# Substitutions in an antibody Fv against a Hyphomicrobiales response regulator

The target was a response regulator from Hyphomicrobiales bacteria, or possibly a single domain of one. The site on it combined helical surface, neighbouring loops and a little of a strand.

Target sequence: MGSDIVVLVVEDDVFQRLLAVDLVEAAGFTALEAKSGDEALKVLENRADISILFTDVRMPGDTNGLQLARFVSERYPCVQIIIVSGDTSPTDTSMPLGSAFFAKPYRDEQITRTLNRFATLH

Starting antibody Fv: VH: QVQLQQSGAELVKPGASVKLSCTPSGFTVTSFELQWVKQRPEQGLEWIGRIVPVKGDIKYDPKFQGKATITADTSSNTAYLQLSSLTSEDTAVYYCASAGPGPPKVGGFAYWGQGTTVTVSS VL: DIEMTQSPSSLGVSVGEKVTMSCKSSQNLYDKILNVNLLAWYQQKPGQSPKLLIYWASTRASGVPDRFTGTGSGTDFTLTISSVKAEDLAVYYCQQNFNEPLTFGAGTKLELK

In silico complex, binder last:
């Protein structure tokens, strides 16, 4: 089960979320979905096998994507993180160590390369 | 299940260095957040630091900065603790420990190595 | 750094007695997102590695007998052994997993009379 990698996609926009899910599945990995940071926390609580968090920064609710990424890096230390944003990049000091960041619109190739790199490290 | 196998006892002279190892069974070292813990004879437990090999993320208790160096090598599937400039205060049992493989929530160290005794004597 | 204070340092008890021991942290250990207190208890018998008993303040680790109970929240925590057995001779340590550096209490040594 070298491709037993589970990716949690967190994106509030339904079309962008479906595109991200398709990207993850095309890479050969299992995709789980959340439409908010709060929903992502519930998914993380209920699954012990999530290896990669793939999150948008701007989302409605109490937990935005950067807050989610920081929490995951602290409390799920082996989960690797991909952050995407339509806004200007956060500073390196606001991103967890080892996270990958991409500005929207991102190329599918960038995400696929990162997913594969993260997967081989597990 | 998971076993953390540690290297054998060390008898060393003051001023020398020693490198201790911790090898998980059945899982890659990148599946773990690995902790190092010191216990002096008839004393309590001290956290030295930890490594998240999948991210290359290393943290130390400030008391061990400059004394301890934590590394991991994926090709040998082993994490290491190096202790430098040894003194009698470094005589202790050194444990590696972890909450477990994969992306578990933080909680407690369910897995402990058997410990490596380091004795510093002239 | 979060300081962990355990009391008493040692206890003498008879088989069958109920035992309680205290662990206090210098800071609140409650994680409001996980909704748990990040406090663990370990048992260490002579010559052995520590063994996880309790995590998240009150959850028993796999294989731990139900005579071991963790309670408390925030800064005040208690480990209770409802009916001590001879095999419970050990030192008991609490540990916070809330912030690095992770820290342990000094231990409570349980001795049988």
């Amino acid at each position: 089960m070298g491709s037993d990698i589970v990716v949690l996609v967190v994106e509030d926009d339904v079309f962008q979320r479906l595109l991200a899910v398709d990207l993850v599945e095309a890479a050969g990995f299992t995709a789980l979905e959340a439409k908010s940071g709060d929903e992502a926390l519930k998914v993380l609580e209920n699954r012990a096998d999530i290896s990669i968090l793939f999150t948008d920064v701007r989302m409605p609710g109490d937990t935005n994507g950067l807050q989610l990424a920081r929490f995951v890096s602290e409390r799920y230390p082996c989960v690797q993180i991909i952050i995407v944003s339509g806004d200007t990049s956060p500073t390196d000091t606001s991103m967890p160590l080892g996270s990958a960041f991409f500005a929207k619109p991102y190329r599918d190739e960038q995400i696929t390369r990162t997913l594969n790199r993260f997967a081989t490290l597990h | 299940q998971v076993q953390l196998q540690q290297s054998g006892a060390e008898l060393v002279k003051p001023g020398a260095s020693v490198k201790l190892s911790c090898t998980p069974s059945g899982f890659t070292v990148t599946s773990f957040e690995l902790q190092w813990v010191k216990q002096r004879p008839e004393q309590g437990l001290e956290w030295i630091g930890r490594i998240v090999p999948v991210k290359g993320d290393i943290k130390y208790d400030p008391k061990f900065q400059g004394k301890a160096t934590i590394t991991a090598d994926t090709s040998s599937n082993t994490a290491y603790l190096q202790l430098s400039s040894l003194t009698s205060e470094d005589t202790a049992v050194y444990y590696c420990a972890s909450a477990g493989p994969g992306p578990p929530k933080v909680g407690g160290f369910a897995y402990w190595g058997q410990g490596t005794t380091v004795t510093v004597s002239s | 750094d979060i300081e962990m204070t355990q009391s008493p340092s040692s206890l003498g008890v008879s088989v069958g007695e109920k035992v309680t021991m205290s662990c206090k942290s210098s800071q609140n250990l409650y994680d409001k997102i996980l909704n748990v207190n990040l406090l663990a208890w370990y048992q260490q018998k002579p010559g052995q590695s520590p063994k996880l008993l309790i995590y998240w303040a009150s959850t028993r680790a796999s294989g731990v007998p139900d005579r071991f109970t963790g309670t408390g929240s925030g800064t005040d925590f208690t480990l209770t052994i409802s009916s001590v057995k001879a095999e419970d001779l050990a030192v008991y340590y609490c540990q916070q997993n809330f912030n690095e550096p992770l820290t342990f209490g000094a231990g409570t040594k349980l001795e049988l009379k």

The site included target residues from F71 to Q80, the loop around D49, and L41, L97 and L121. Numbering runs sequentially along each chain, without an antibody numbering scheme.

Every structure and binding change here came from a computational model, not from the lab. Each mutant was built on the best design so far, called the reference, and compared with it.

## Heavy-chain P103V

Heavy-chain P103V likely made a poorer binder than the reference, according to the prediction. The CDR-H3 proline had nestled against target A48, D49, I50 and V79, whereas valine only grazed A48.

Its neighbours changed too. Heavy-chain P104 replaced K105 against target Y76, heavy-chain V106 lost its backbone hydrogen bond to target R75, and light-chain L34 lost contact with that arginine. The rigid proline ring may have helped shape the whole loop, and it was retained.

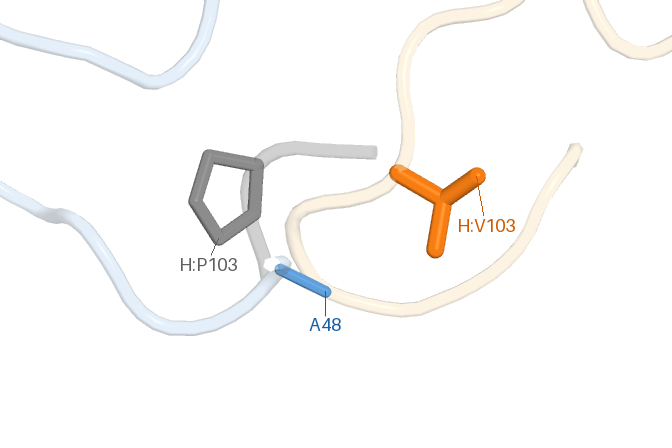
Heavy-chain P103V near target A48, with the old binder laid onto the new pose, the old side chain in gray, the new one in orange and the target in blue. Throughout, dashed lines are the polar contacts of just the one model drawn; the description keeps to bonds found in a majority of the models.

## Light-chain F98V

In the light-chain F98V mutant, the predicted interaction with the target was roughly preserved. This CDR-L3 residue had hydrogen-bonded to target R75 through its backbone, while valine made only marginal contact. Light-chain L38 also came away from R75, but heavy-chain V54 and K55 gained packing against target C78 and Q80, respectively. The gains may have offset the losses, and the reference was unchanged.

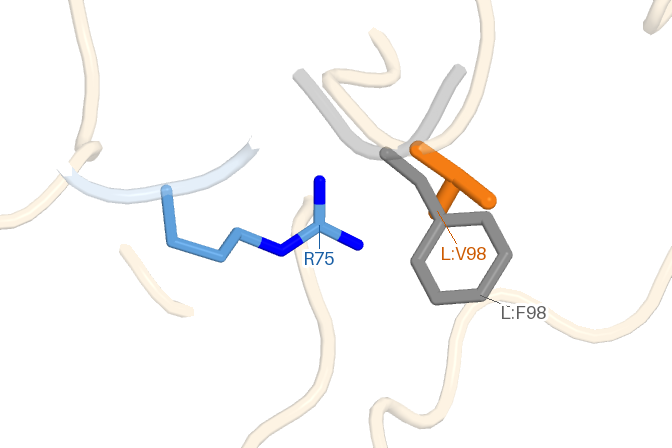
Light-chain F98V beside target R75.

## Light-chain D31S

Light-chain D31S produced much weaker predicted binding. The CDR-L1 aspartate had formed a salt bridge with target R75. Serine can hydrogen-bond, but it is shorter and has no negative charge to pair with arginine. The mutant could not be placed reliably on the target, so blaming the missing charge is an inference from the reference structure. Aspartate stayed.

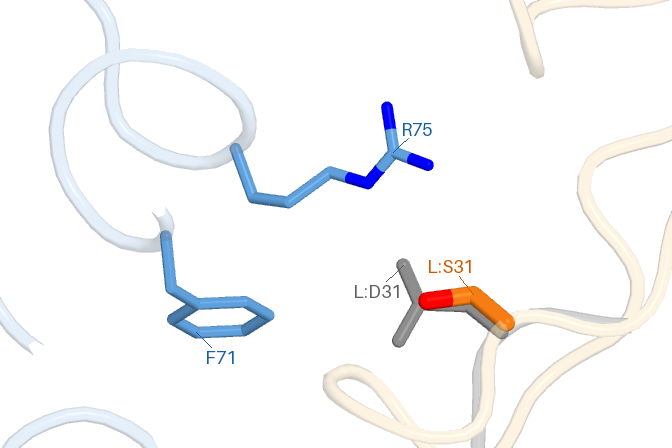
Light-chain D31S laid onto the earlier design's pose, with target F71 and R75.

## Light-chain I33F

The binder bearing light-chain I33F was predicted to outperform the reference. Isoleucine in CDR-L1 had rested on target L41 and F71, both in helices, and phenylalanine kept the same partners. A larger aromatic side chain plausibly covered this hydrophobic patch more fully, although no new partner appeared to explain the gain. Elsewhere, heavy-chain P103 lost contact with target V79. I33F was carried forward in the new reference.

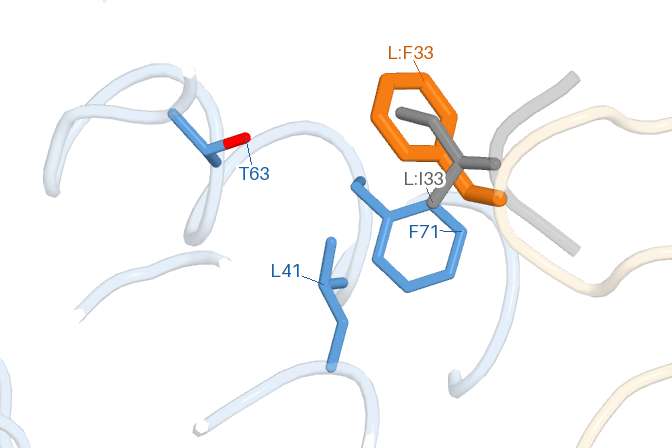
Light-chain I33F with target L41, T63 and F71.

## Light-chain L34H

Light-chain L34H weakened modelled binding. The CDR-L1 leucine had lain against target F71, R75 and Y76. Histidine still met F71 and R75, but exchanged the packing on Y76 for a hydrogen bond, while heavy-chain P103 gained contact with target A48.

A new hydrogen bond need not be a net gain, because polar groups must give up water to form it. These largely aromatic surroundings seemed to suit leucine, which was kept.

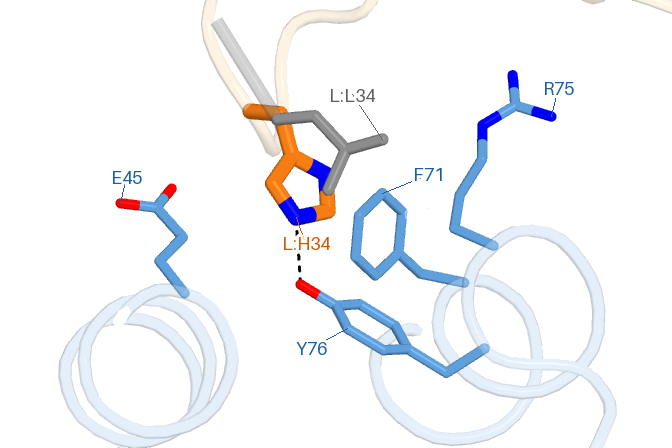
Light-chain L34H among target E45, F71, R75 and Y76.

## Heavy-chain K105N

Predicted binding after heavy-chain K105N was worse than that of the reference. The CDR-H3 lysine had leaned on target Y76, whereas the shorter, polar asparagine only brushed R75. Heavy-chain V106 also lost its backbone hydrogen bond to target R75, although heavy-chain P103 regained target V79. Lysine's long hydrocarbon stem probably offered the tyrosine a surface that asparagine could not. The substitution was dropped.

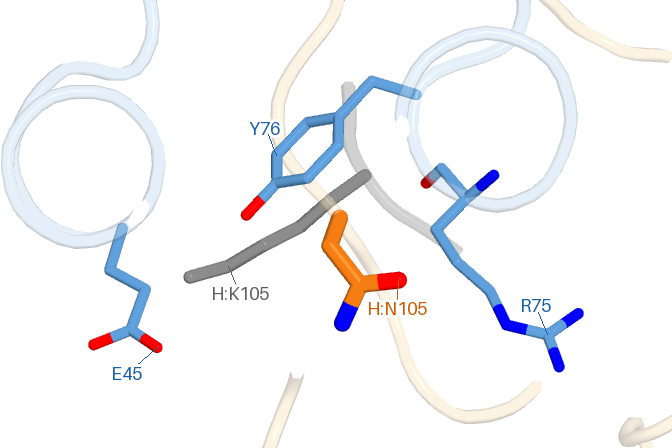
Heavy-chain K105N with target E45, R75 and Y76.

## Heavy-chain K55V

Heavy-chain K55V was predicted to make a far poorer binder than the reference. From CDR-H2, lysine had hydrogen-bonded to the backbone of target P77 and V79. A flexible side chain tipped with an amine is well suited to reaching backbone carbonyls, and valine has neither the length nor a side-chain donor. That probably explained the loss, though the mutant gave no dependable pose to inspect. Lysine remained.

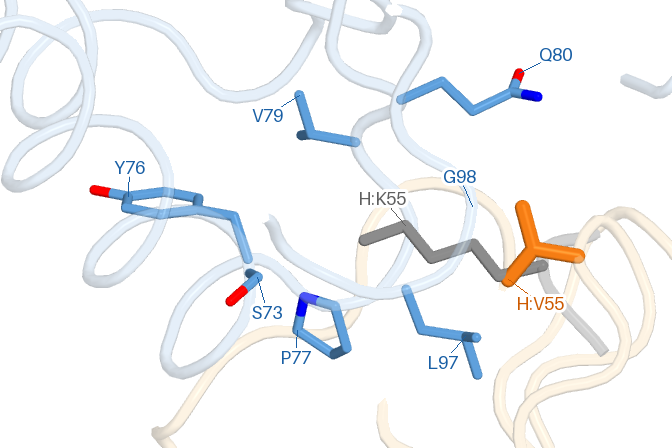
Heavy-chain K55V laid onto the earlier design's pose, near target residues including P77, V79 and Q80.

## Light-chain L38R

In the light-chain L38R mutant, the computed interaction was greatly weakened. The CDR-L1 leucine had packed against target R75, so the substitution would put a bulky positive group beside another. Repulsion or crowding could have been responsible, but the modelled arrangement was too uncertain to say. The reference kept its leucine.

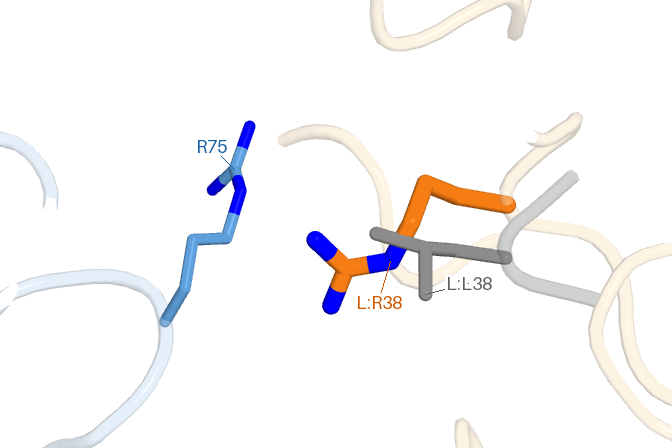
Light-chain L38R and target R75.

## Heavy-chain K105P

Heavy-chain K105P produced tighter predicted binding. Proline packed against target Y76 as lysine had, with no contacts gained or lost elsewhere. Together with the asparagine result, this suggested that the position needed nonpolar surface against the tyrosine and could do without a charge. Proline may also have stiffened CDR-H3 in a useful shape, something the contacts alone could not establish. K105P joined light-chain I33F in the reference.

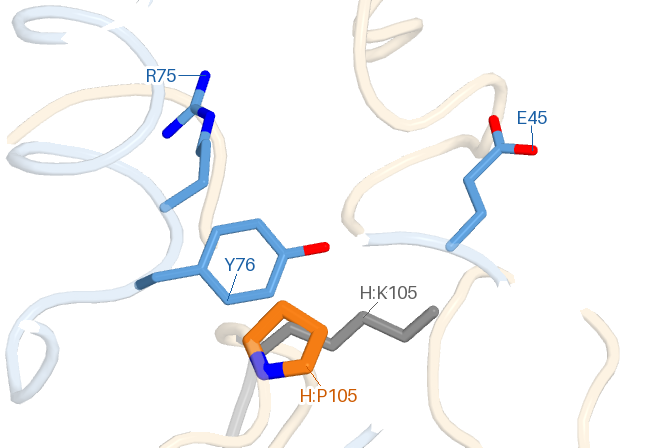
Heavy-chain K105P with target E45, R75 and Y76.

## Heavy-chain F32S

The binder bearing heavy-chain F32S underperformed the reference in the prediction. Both side chains at this CDR-H1 position only skimmed target C78, so direct contact explained little. However, the adjacent heavy-chain E33 lost its packing against target P77. Phenylalanine may have supported the loop and held that neighbour in place, and it was retained.

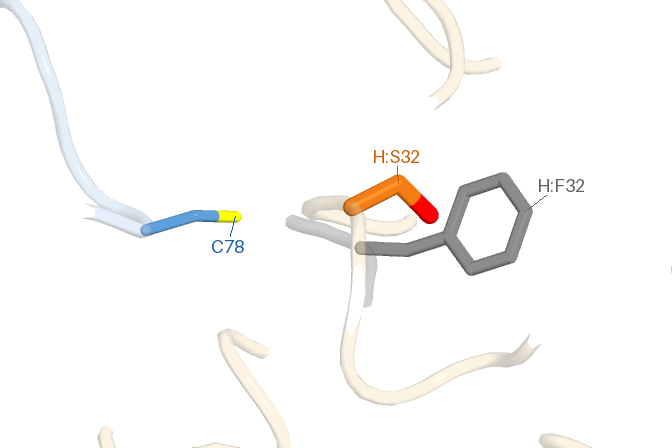
Heavy-chain F32S near target C78.

## Light-chain D31V

Light-chain D31V sharply weakened predicted binding. Valine is close to aspartate in size, but it is nonpolar and cannot form the salt bridge to target R75. No trustworthy pose emerged. As with serine, losing the negative charge was the simplest explanation, and the reference stood.

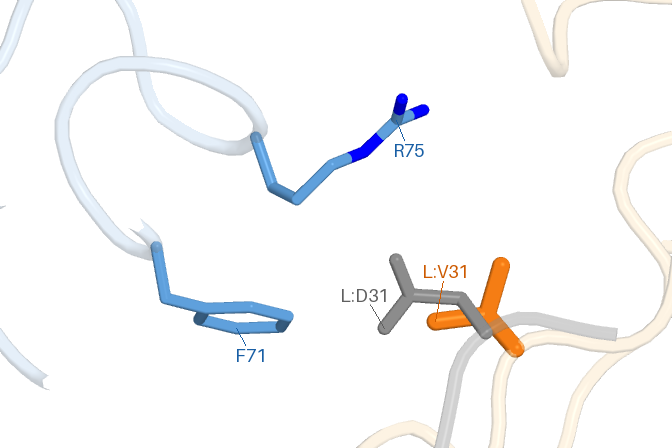
Light-chain D31V with target F71 and R75.

## Light-chain L34Y

After light-chain L34Y, binding was expected to be far worse than that of the reference. Leucine had fitted against target F71, R75 and Y76, whereas the tyrosine mutant had no reliable placement. Histidine and tyrosine both bring rigid rings with polar groups, so this spot may have favored a compact aliphatic side chain. Leucine stayed, even though an aromatic ring had helped just next door at light-chain position 33.

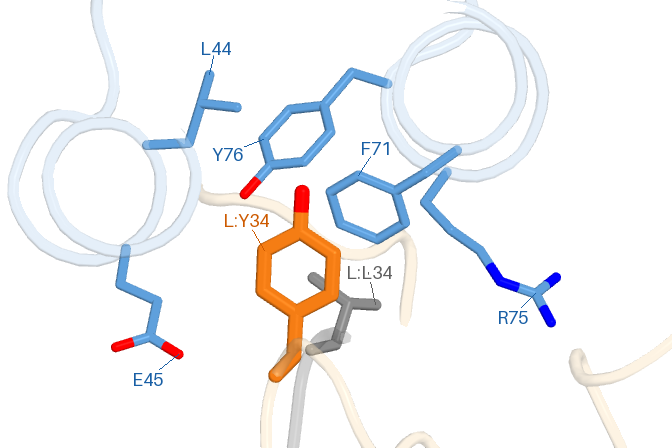
Light-chain L34Y laid onto the earlier design's pose, with target L44, E45, F71, R75 and Y76.

## Light-chain D31Y

Light-chain D31Y likely made a much poorer binder than the reference, by the model's estimate. Tyrosine packed against target F71 and R75 and hydrogen-bonded to E74. Heavy-chain V54 and K55 also picked up target C78 and Q80, respectively.

Against this, the salt bridge to target R75 was gone, and light-chain L34 lost target Y76. The added contacts apparently could not replace a well-placed charge pair, and the substitution was discarded.

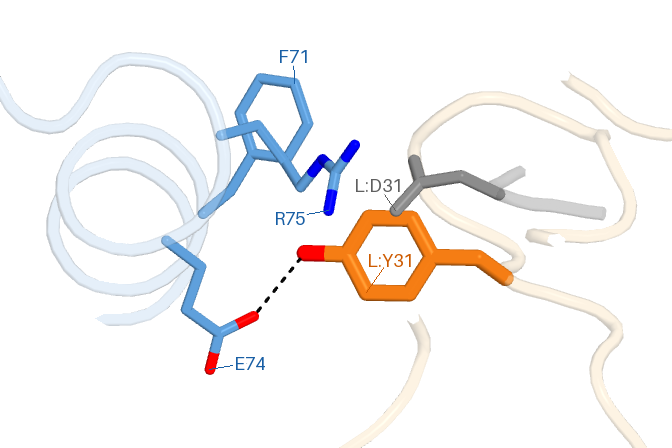
Light-chain D31Y with target F71, E74 and R75.

## Heavy-chain V54S

In the heavy-chain V54S mutant, the predicted interaction was strengthened. Valine in CDR-H2 had rested against target Q80 and L121. Serine kept the L121 contact and formed a hydrogen bond with Q80, suggesting that a small hydroxyl matched the glutamine's amide better than a methyl group did.

Heavy-chain T30 also gained packing on target L121, as did heavy-chain K55 on target G98, perhaps because the smaller residue let the loops settle closer. V54S entered the reference.

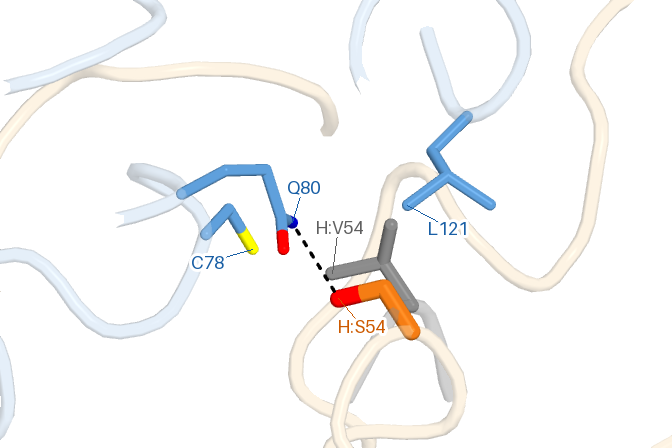
Heavy-chain V54S with target C78, Q80 and L121.

## Heavy-chain K55L

Heavy-chain K55L produced far weaker computed binding. Lysine had been touching target G98 as well as hydrogen-bonding to the backbone of P77 and V79. With leucine, the complex could not be modelled with confidence. Leucine reaches further than valine yet also fared badly, which pointed to the missing amine as the likely cause. Lysine was kept.

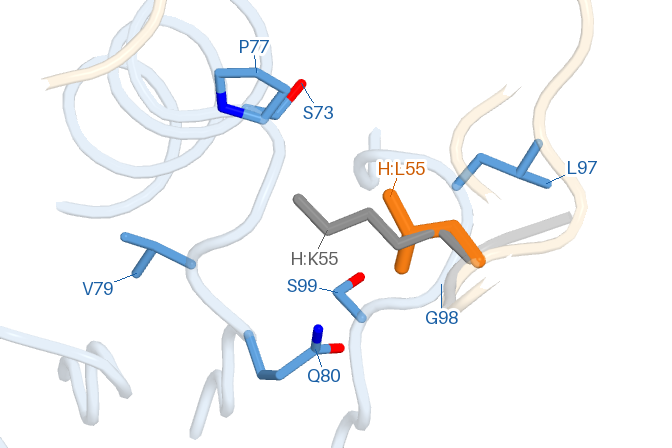
Heavy-chain K55L laid onto the earlier design's pose, near target residues including P77, V79 and G98.

## Light-chain D31V on the updated reference

Light-chain D31V, now made in a reference containing heavy-chain V54S, again greatly weakened predicted binding. It removed the charged partner of target R75 and left the pose uncertain. The improvement in CDR-H2 apparently had not made that salt bridge dispensable, so aspartate remained.

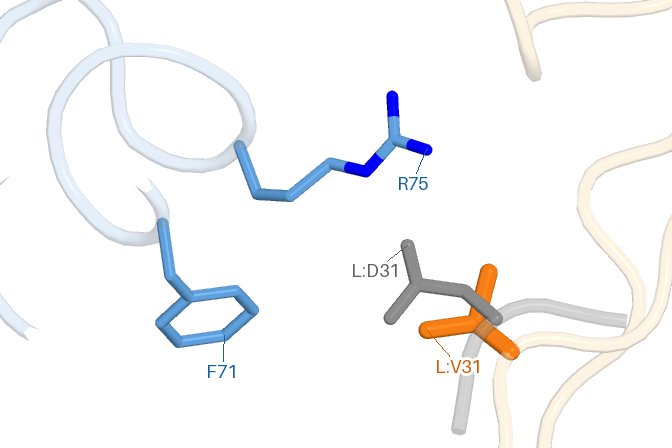
Light-chain D31V laid onto the earlier design's pose, beside target F71 and R75.

## The final design: light-chain I33F + heavy-chain K105P + heavy-chain V54S

The best design combined these three substitutions. It was predicted to bind far better than the starting Fv, and its interface was modelled with confidence.

Final sequence: VH: QVQLQQSGAELVKPGASVKLSCTPSGFTVTSFELQWVKQRPEQGLEWIGRIVPSKGDIKYDPKFQGKATITADTSSNTAYLQLSSLTSEDTAVYYCASAGPGPPPVGGFAYWGQGTTVTVSS VL: DIEMTQSPSSLGVSVGEKVTMSCKSSQNLYDKFLNVNLLAWYQQKPGQSPKLLIYWASTRASGVPDRFTGTGSGTDFTLTISSVKAEDLAVYYCQQNFNEPLTFGAGTKLELK

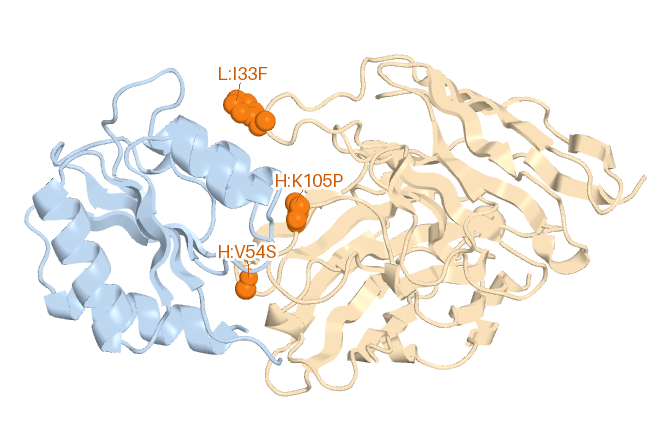
The whole final complex, with the target in pale blue, the binder in pale orange and the side chains that differ from the start as orange spheres.

## What this target wants from a binder

The predictions favored a polar anchor on each chain: a negative charge at light-chain D31 for target R75, and a long hydrogen-bond donor at heavy-chain K55 for the backbone of target P77 and V79. Every replacement tried at either position brought a large predicted loss.

Around target L41, F71, R75 and Y76, they favored fitted nonpolar side chains: phenylalanine at light-chain 33, leucines at light-chain 34 and 38, and proline at heavy-chain 105. Beside target Q80, they preferred a small hydrogen-bonding serine at heavy-chain 54. Heavy-chain P103 and F32 were worth keeping, possibly for loop shape, while light-chain 98 tolerated valine.

The changes to avoid, on these predictions, were removing either anchor, placing an arginine beside target R75, putting a polar ring at light-chain 34, and using a short polar side chain at heavy-chain 32 or 105.